Tuning a nanobody against a DUF1499 protein

The target is a DUF1499 domain-containing protein from Synechococcales, or possibly one domain of it: MLLALVFTAPGAARASLLHLEGAPPPDLGLHQEHISPCPSPAHCAREDWSVTNPAAALEKLLPAVLALEGIEIVETGSGYIHATATSRIFGFVDDLELHAAAADGVIEARSLSRVGDSDLGVNGRRLATLRRALEAA

The starting binder is a nanobody of 113 residues: DVQLVESGGGLVQPGGSLRLSCAASESIFNIPLMAWYRQGPGEQRELVAVILDDGRTVYADSVKGRFTISRDNAKNMVYLLMSNLRPEDTAVYYCNRGNRRPWGQGTQVTVSS

The predicted pose of the binder on its target:
Amino acid sequence: MLLALVFTAPGAARASLLHLEGAPPPDLGLHQEHISPCPSPAHCAREDWSVTNPAAALEKLLPAVLALEGIEIVETGSGYIHATATSRIFGFVDDLELHAAAADGVIEARSLSRVGDSDLGVNGRRLATLRRALEAA
Amino acid sequence: DVQLVESGGGLVQPGGSLRLSCAASESIFNIPLMAWYRQGPGEQRELVAVILDDGRTVYADSVKGRFTISRDNAKNMVYLLMSNLRPEDTAVYYCNRGNRRPWGQGTQVTVSS
Repeated sequence: MLLALVFTAPGAARASLLHLEGAPPPDLGLHQEHISPCPSPAHCAREDWSVTNPAAALEKLLPAVLALEGIEIVETGSGYIHATATSRIFGFVDDLELHAAAADGVIEARSLSRVGDSDLGVNGRRLATLRRALEAA
Repeated sequence: DVQLVESGGGLVQPGGSLRLSCAASESIFNIPLMAWYRQGPGEQRELVAVILDDGRTVYADSVKGRFTISRDNAKNMVYLLMSNLRPEDTAVYYCNRGNRRPWGQGTQVTVSS
């Protein structure tokens, strides 16, 4: 009976979203003061960008992050930004993470797709866009 | 799912002032970032101002010193105070939690002599 309420119970339209959107990766956030490595290169990109003042550079990068299509900021603070990027047509969700690793003189960046076997280069291109914005600043 | 409704636009002469409002359908206390964008005729939507939940702000160079973003978490409101308006500030203004659909209808600001 409960299973038959509508396959669209509070979560059914949400199940349709879960089919396209996926669940947040379990490795989001800082672990031992670093962003996690890519679990697979097929649908993830990760780069370290050398900068003189990582905290200041991350703040200056924020407008470029907000210029990316489909961005919603999920978390900020302690030199860390987590955002989601949602594709316009299919609603696929990628997780973008940026961290000002001051001790290492870098901004760490990762862009990871929640679902799919391949990102068709989307995550790498997203990081390249942000890296170019950082270099132009 | 927070719904955002923009208001406060209008027709104003150059050098005038307006205050835009962004009303949220629920608490904005836990929303890390709120932003104002604008889109002129035939233009792409561009970032105007950002306010973080800790009160830090970022402005586009074109509006620095003239515009002030603020948030009132108790009223679930975000404001954009615009001063010394110029014809190039003419646009539809939108608020957003990032750069993501859905967008509100926006509020039209027209600066004309």

Residues are numbered sequentially along each chain, without an antibody numbering scheme. Every structure and every effect on binding here is a prediction model's plausible guess, and none has been measured.

The site on the target is a helix, bearing Glu59, Leu62, Pro63, Leu66 and Ala67, that leads through a short loop into a strand running from Gly70 to Thr76. It offers a hydrophobic patch, accessible backbone and acidic side chains, with Arg88 on a nearby loop.

The starting nanobody covers the hydrophobic patch with Pro32, Leu33, Leu47, Val50 and Val58, while its Tyr37 and Asn99 hydrogen bond to target backbone. Its Arg56 pairs with target Glu59, and its Arg97 and Arg100 with target Glu72. Each variant is compared with the parent, the best design so far, and its mutations are kept only if it scores above that parent.

The first variant changes Val58 to Leu in the binder's CDR2 loop and Gly98 to Asp in CDR3, and is predicted to be neutral. Leucine rests on target Pro63 as valine does. Asp98 reaches target Glu72 and hydrogen bonds to the Ile73 backbone, where glycine makes only glancing contact. Losses elsewhere, including the bond from binder Tyr37 to target Leu66, may cancel those additions.

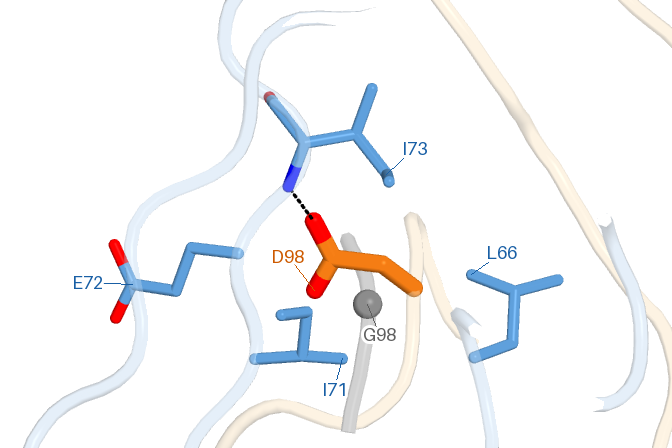
Gly98 to Asp beside target Leu66, Ile71, Glu72 and Ile73, with the old residue in gray, the new one in orange and the target's residues in blue. Each close-up shows one of several predicted models, with close polar atoms joined by dashes; the discussion ignores those that don't recur across predictions.

Leu33 to Asp in CDR1, together with Asp53 to Glu in CDR2, gives a large predicted loss. In the parent, Leu33 sits against target Leu62, Leu66 and Ile73, while Asp53 only grazes target Thr76. The variant cannot be placed reliably on the target. Burying a carboxylate among hydrophobic side chains is a likely cause, though the two mutations are not tested separately.

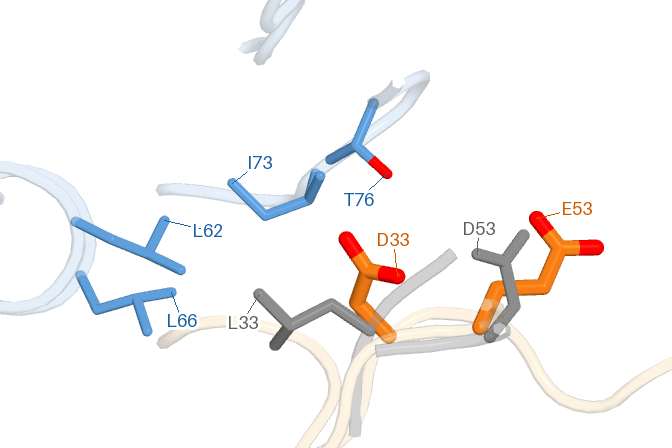
Leu33 to Asp and Asp53 to Glu, laid onto the parent's pose, with target Leu62, Leu66, Ile73 and Thr76.

Arg56 to Lys, in CDR2, is favored by the calculation. Lysine keeps the salt bridge to target Glu59 and also lies against that residue, so the smaller charged group may simply fit better. This variant becomes the parent.

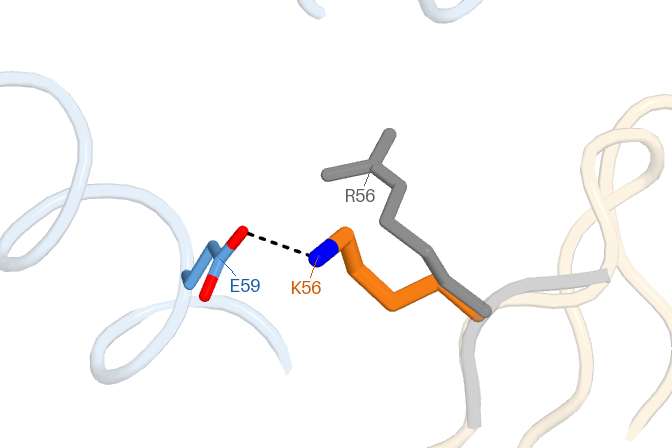
Arg56 to Lys beside target Glu59.

Changing Pro32 to Asn in CDR1 is predicted to impair binding severely. In the parent, the proline ring lies along target Ile73, Val74 and Glu75. Asparagine instead hydrogen bonds with target Thr76, and the rest of the interface shifts. CDR3 gains bonds to the target strand, but binder Arg97 loses its salt bridge to Glu72 and binder Tyr37 its bond to Leu66. The rigid proline may hold an arrangement that is worth more than the new hydrogen bonds.

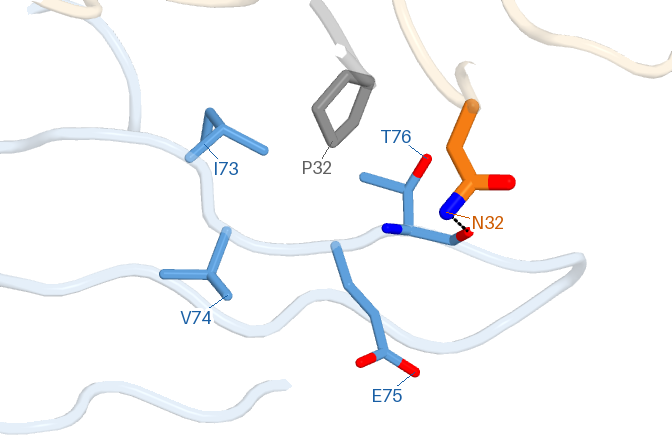
Pro32 to Asn with target Ile73, Val74, Glu75 and Thr76.

A variant with Arg97 to His and Asn99 to Thr, both in CDR3, scores below the parent. Histidine gives up the salt bridge to target Glu72 and finds no lasting contact in its place. The Asn99 side chain bonds to the backbone of target Leu66, Ala67 and Leu68 at the end of the helix, whereas threonine bonds farther along, at Leu68, Gly70 and Ile71. Either the lost charge pair or the lost hold on the helix could be responsible.

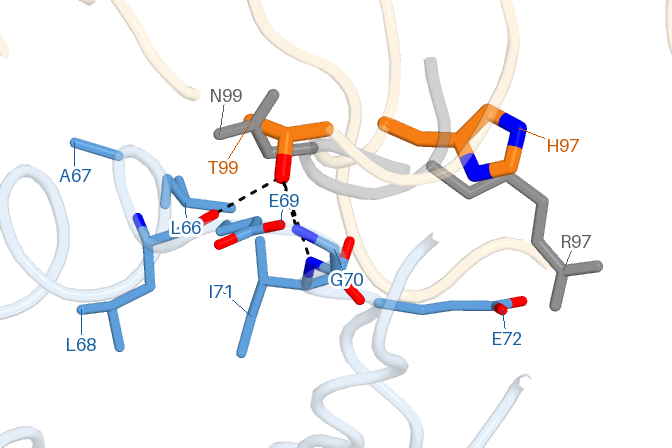
Arg97 to His and Asn99 to Thr with the target segment from Leu66 to Glu72.

Ile31 to Ser in CDR1, paired with Lys56 to Thr, is predicted to be neutral. Neither residue at binder position 31 engages the target consistently. Thr56 loses the salt bridge and hardly reaches target Glu59, which suggests that a positive charge here is dispensable, at least in this combination. The parent keeps Ile31 and Lys56.

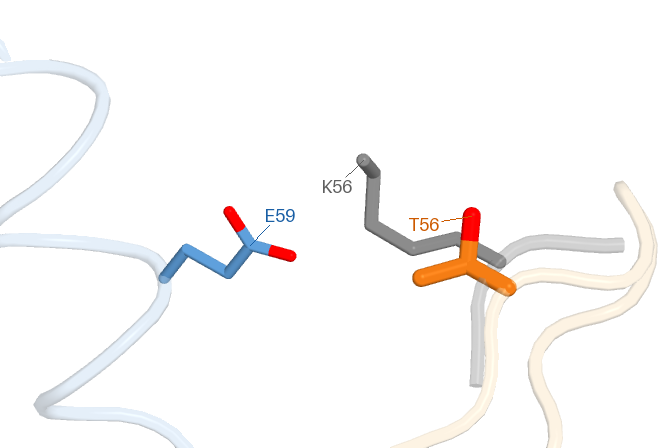
Lys56 to Thr beside target Glu59.

Combining Leu33 to Asp with Arg97 to Thr is strongly disfavored by the calculation. No dependable complex emerges, so the explanation has to come from the parent's contacts. Aspartate would again face the target's hydrophobic patch, and threonine cannot replace arginine's salt bridge to target Glu72. Both may contribute.

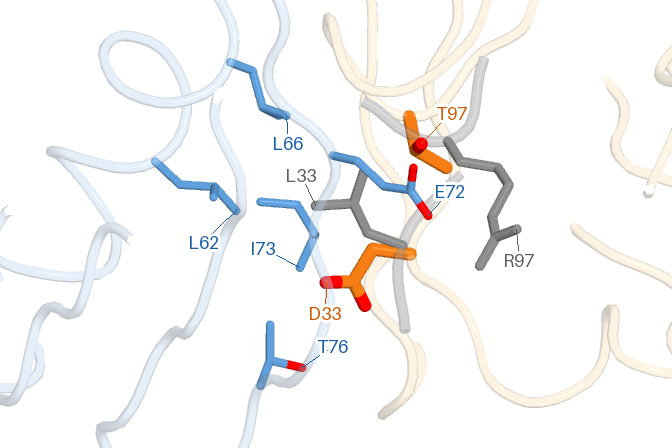
Leu33 to Asp and Arg97 to Thr, laid onto the parent's pose, with target Leu62, Leu66, Glu72, Ile73 and Thr76.

Leu33 to Phe, with Arg100 to Ile in CDR3, scores far below the parent. The parent's Arg100 touches target Gly70, hydrogen bonds to Thr86 and pairs with Glu72, and isoleucine can supply none of that polar chemistry. Phenylalanine keeps binder position 33 hydrophobic but may be too bulky. The variant's position on the target is uncertain, so both explanations remain inferences.

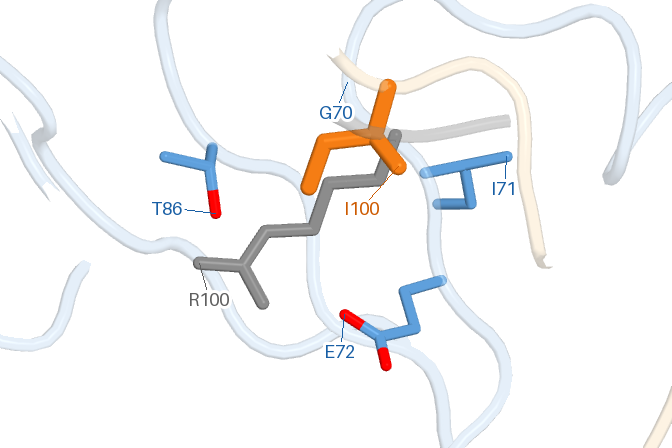
Arg100 to Ile with target Gly70, Ile71, Glu72 and Thr86.

On its own, Asn99 to Ile is predicted to be highly deleterious. Asparagine uses its amide to bond to the backbone of target Leu66, Ala67 and Leu68, while its main chain pairs with target Gly70 and Ile71. Isoleucine is similar in size, but its side chain cannot hydrogen bond, and the model no longer settles on a binding mode. This single mutation points to Asn99 as an anchor.

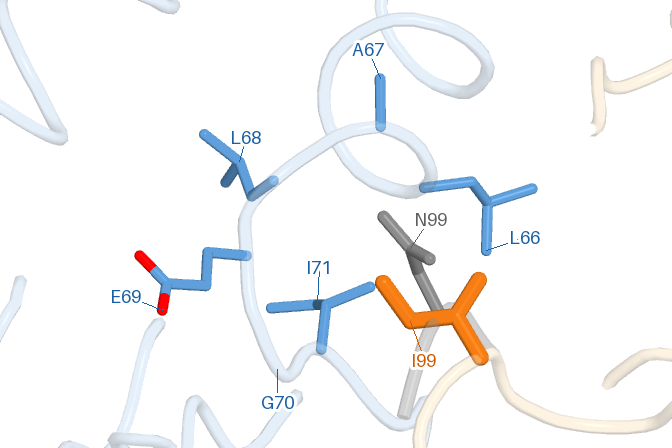
Asn99 to Ile with the target segment from Leu66 to Ile71.

Arg101 to Asp, in CDR3, brings a predicted loss. The binder's arginine lies against target Arg88, so reversing its charge might be expected to help. In the model, however, aspartate only brushes Arg88 and forms no salt bridge, while binder Asn99 loses its bond to target Ala67. That disturbance and the lost packing may outweigh any relief from repulsion.

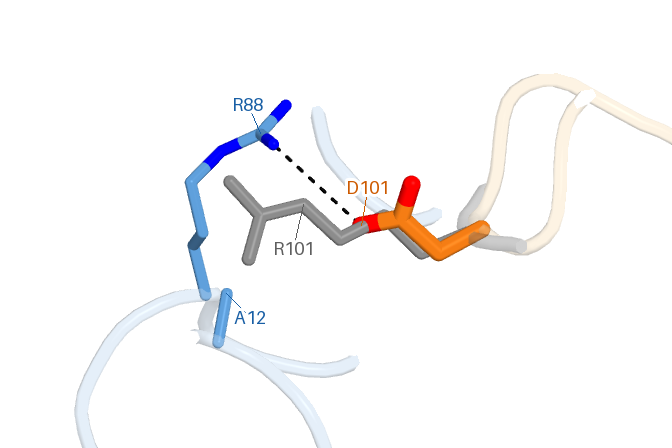
Arg101 to Asp with target Arg88 and Ala12.

Mutating Pro32 to Val and Leu33 to Asn produces a large predicted loss. In the parent, these CDR1 neighbors cover target Leu62 and Leu66 and the strand from Ile73 to Glu75. The variant has no trustworthy placement. Removing proline's constraint and setting a polar amide against hydrophobic residues are both plausible causes.

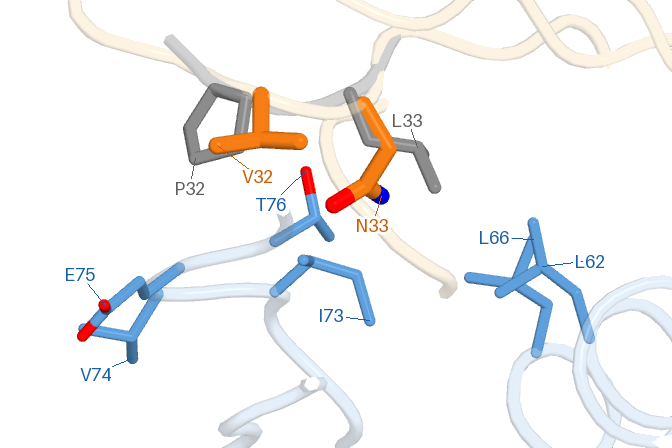
Pro32 to Val and Leu33 to Asn, laid onto the parent's pose, with target Leu62, Leu66 and Ile73 through Thr76.

Lys56 to Ala with Arg97 to Lys is disfavored by the calculation. Alanine loses both the salt bridge and the packing with target Glu59, whereas Lys97 still pairs with target Glu72. The visible loss is at binder position 56, but lysine may also be an imperfect substitute for arginine at 97.

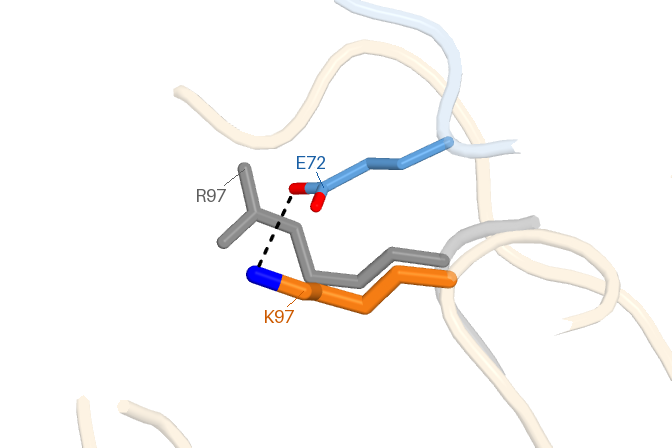
Arg97 to Lys beside target Glu72.

Asp53 to Ser is predicted to impair binding. The aspartate's faint contact with target Thr76 disappears, and binder Pro32 no longer touches target Glu75. These small changes do not clearly explain the result.

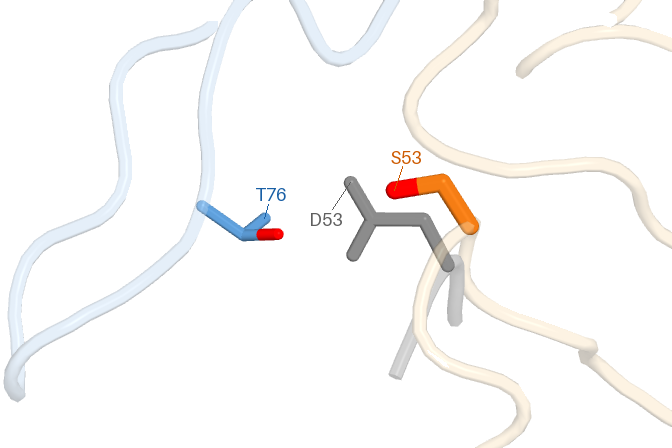
Asp53 to Ser near target Thr76.

Leu33 to Ala, together with Thr57 to Lys in CDR2, gives a large predicted gain. Alanine keeps the contact with target Ile73 but no longer reaches Leu62 or Leu66. Binder Tyr37 now packs against Leu66, and binder Arg100 against Glu72, although Asn99 loses its bond to target Leu66 and Arg100 its packing with target Thr86. A smaller nonpolar residue may let the surfaces settle together better. Binder position 57 makes no persistent contact before or after, but its new charge could suit this acidic site from a distance, so neither mutation can take sole credit. Both pass into the new parent.

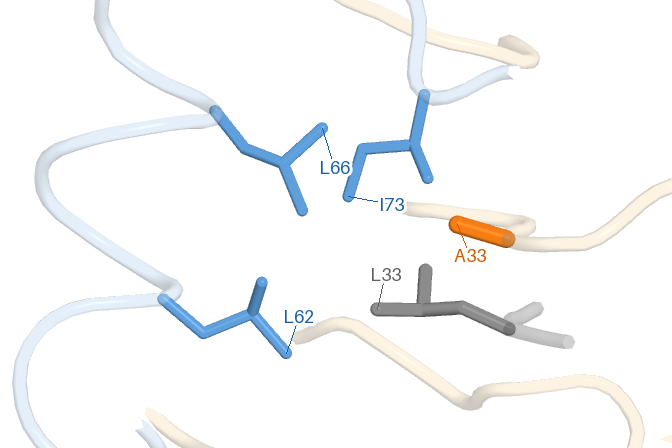
Leu33 to Ala with target Leu62, Leu66 and Ile73.

Lys56 to Asp with Arg97 to Leu scores far below this parent. The mutations remove the binder's salt bridges from these positions to target Glu59 and Glu72, and no convincing complex is predicted. Aspartate would also put a negative charge beside Glu59, probably turning attraction into repulsion.

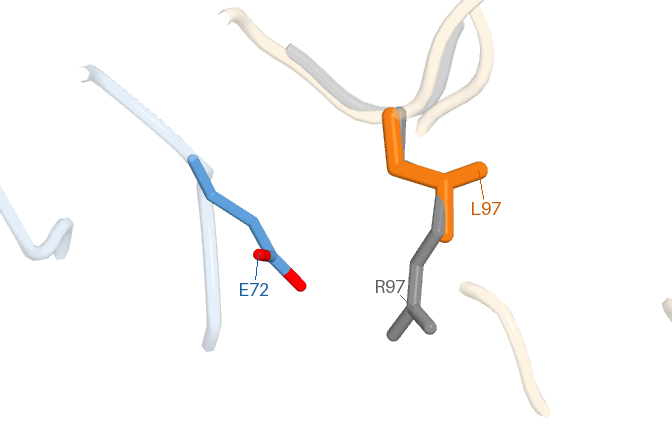
Arg97 to Leu, laid onto the parent's pose, beside target Glu72.

Arg101 to Asp, tried again on the parent that carries Ala33 and Lys57, is predicted to be neutral. Here the arginine scarcely meets target Arg88, and the aspartate does form a salt bridge with it. The cost of stripping water from the charges may offset their attraction. The same mutation can thus fare differently in different parents, and Arg101 stays.

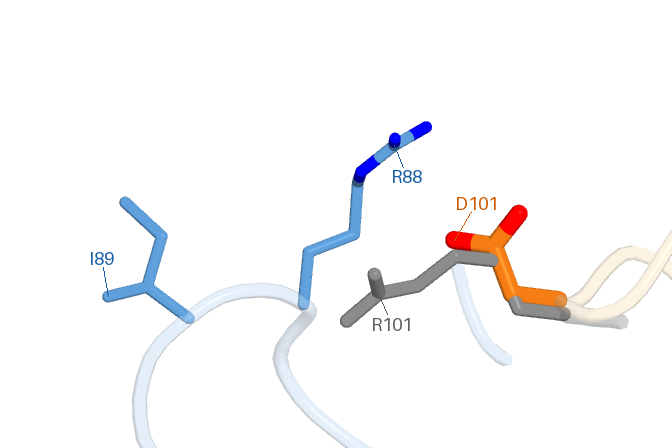
Arg101 to Asp with target Arg88 and Ile89.

Phe29 to Ser in CDR1, combined with Lys56 to Thr, is predicted to improve binding. Threonine gives up the salt bridge but stays packed against target Glu59, which it hardly reaches in the earlier Thr56 variant. Binder position 29 has no regular contact with the target in either form. The contacts do not explain the gain or show which mutation supplies it, and both are kept.

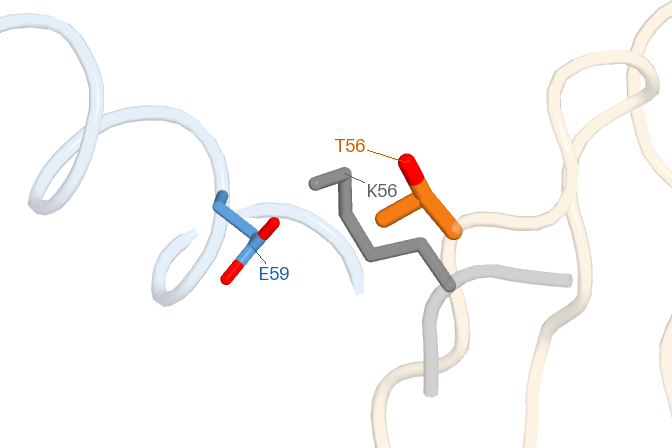
Lys56 to Thr beside target Glu59.

That variant is the best design overall: DVQLVESGGGLVQPGGSLRLSCAASESISNIPAMAWYRQGPGEQRELVAVILDDGTKVYADSVKGRFTISRDNAKNMVYLLMSNLRPEDTAVYYCNRGNRRPWGQGTQVTVSS

It differs from the start by Phe29 to Ser, Leu33 to Ala, Arg56 to Thr and Thr57 to Lys. It scores far above the starting nanobody, and its interface is predicted with confidence.

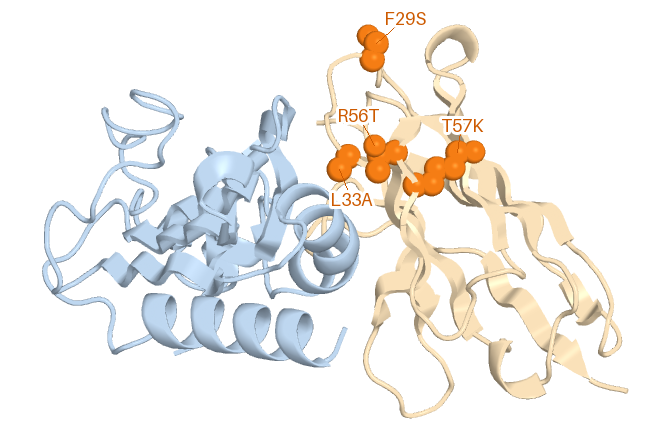
The whole final complex, with the target in pale blue, the binder in pale orange and the side chains that differ from the start as orange spheres.

Against this target, the predictions favor a binder whose CDR3 grips the backbone between helix and strand. Asparagine at binder position 99 is the clearest preference, with isoleucine strongly disfavored. Arginines at 97 and 100 complement target Glu72, and every variant that replaces either scores lower, though always alongside a second mutation. Reversing the charge at binder position 101 to match target Arg88 brings no predicted benefit.

Over the hydrophobic patch, the calculation favors proline at binder position 32 and a small nonpolar residue at 33, with Ala33 tested only alongside Lys57. Binder Leu47, Val50, Leu52 and Val58 cover the target helix, and Tyr37 bonds to its backbone. Position 56 appears to suit a side chain that can lie against target Glu59, such as lysine or, in company with Ser29, threonine. The predictions argue against serine at binder position 53 and, on the evidence of paired mutations, against alanine or aspartate at 56 and charged, polar or bulky aromatic side chains at 33.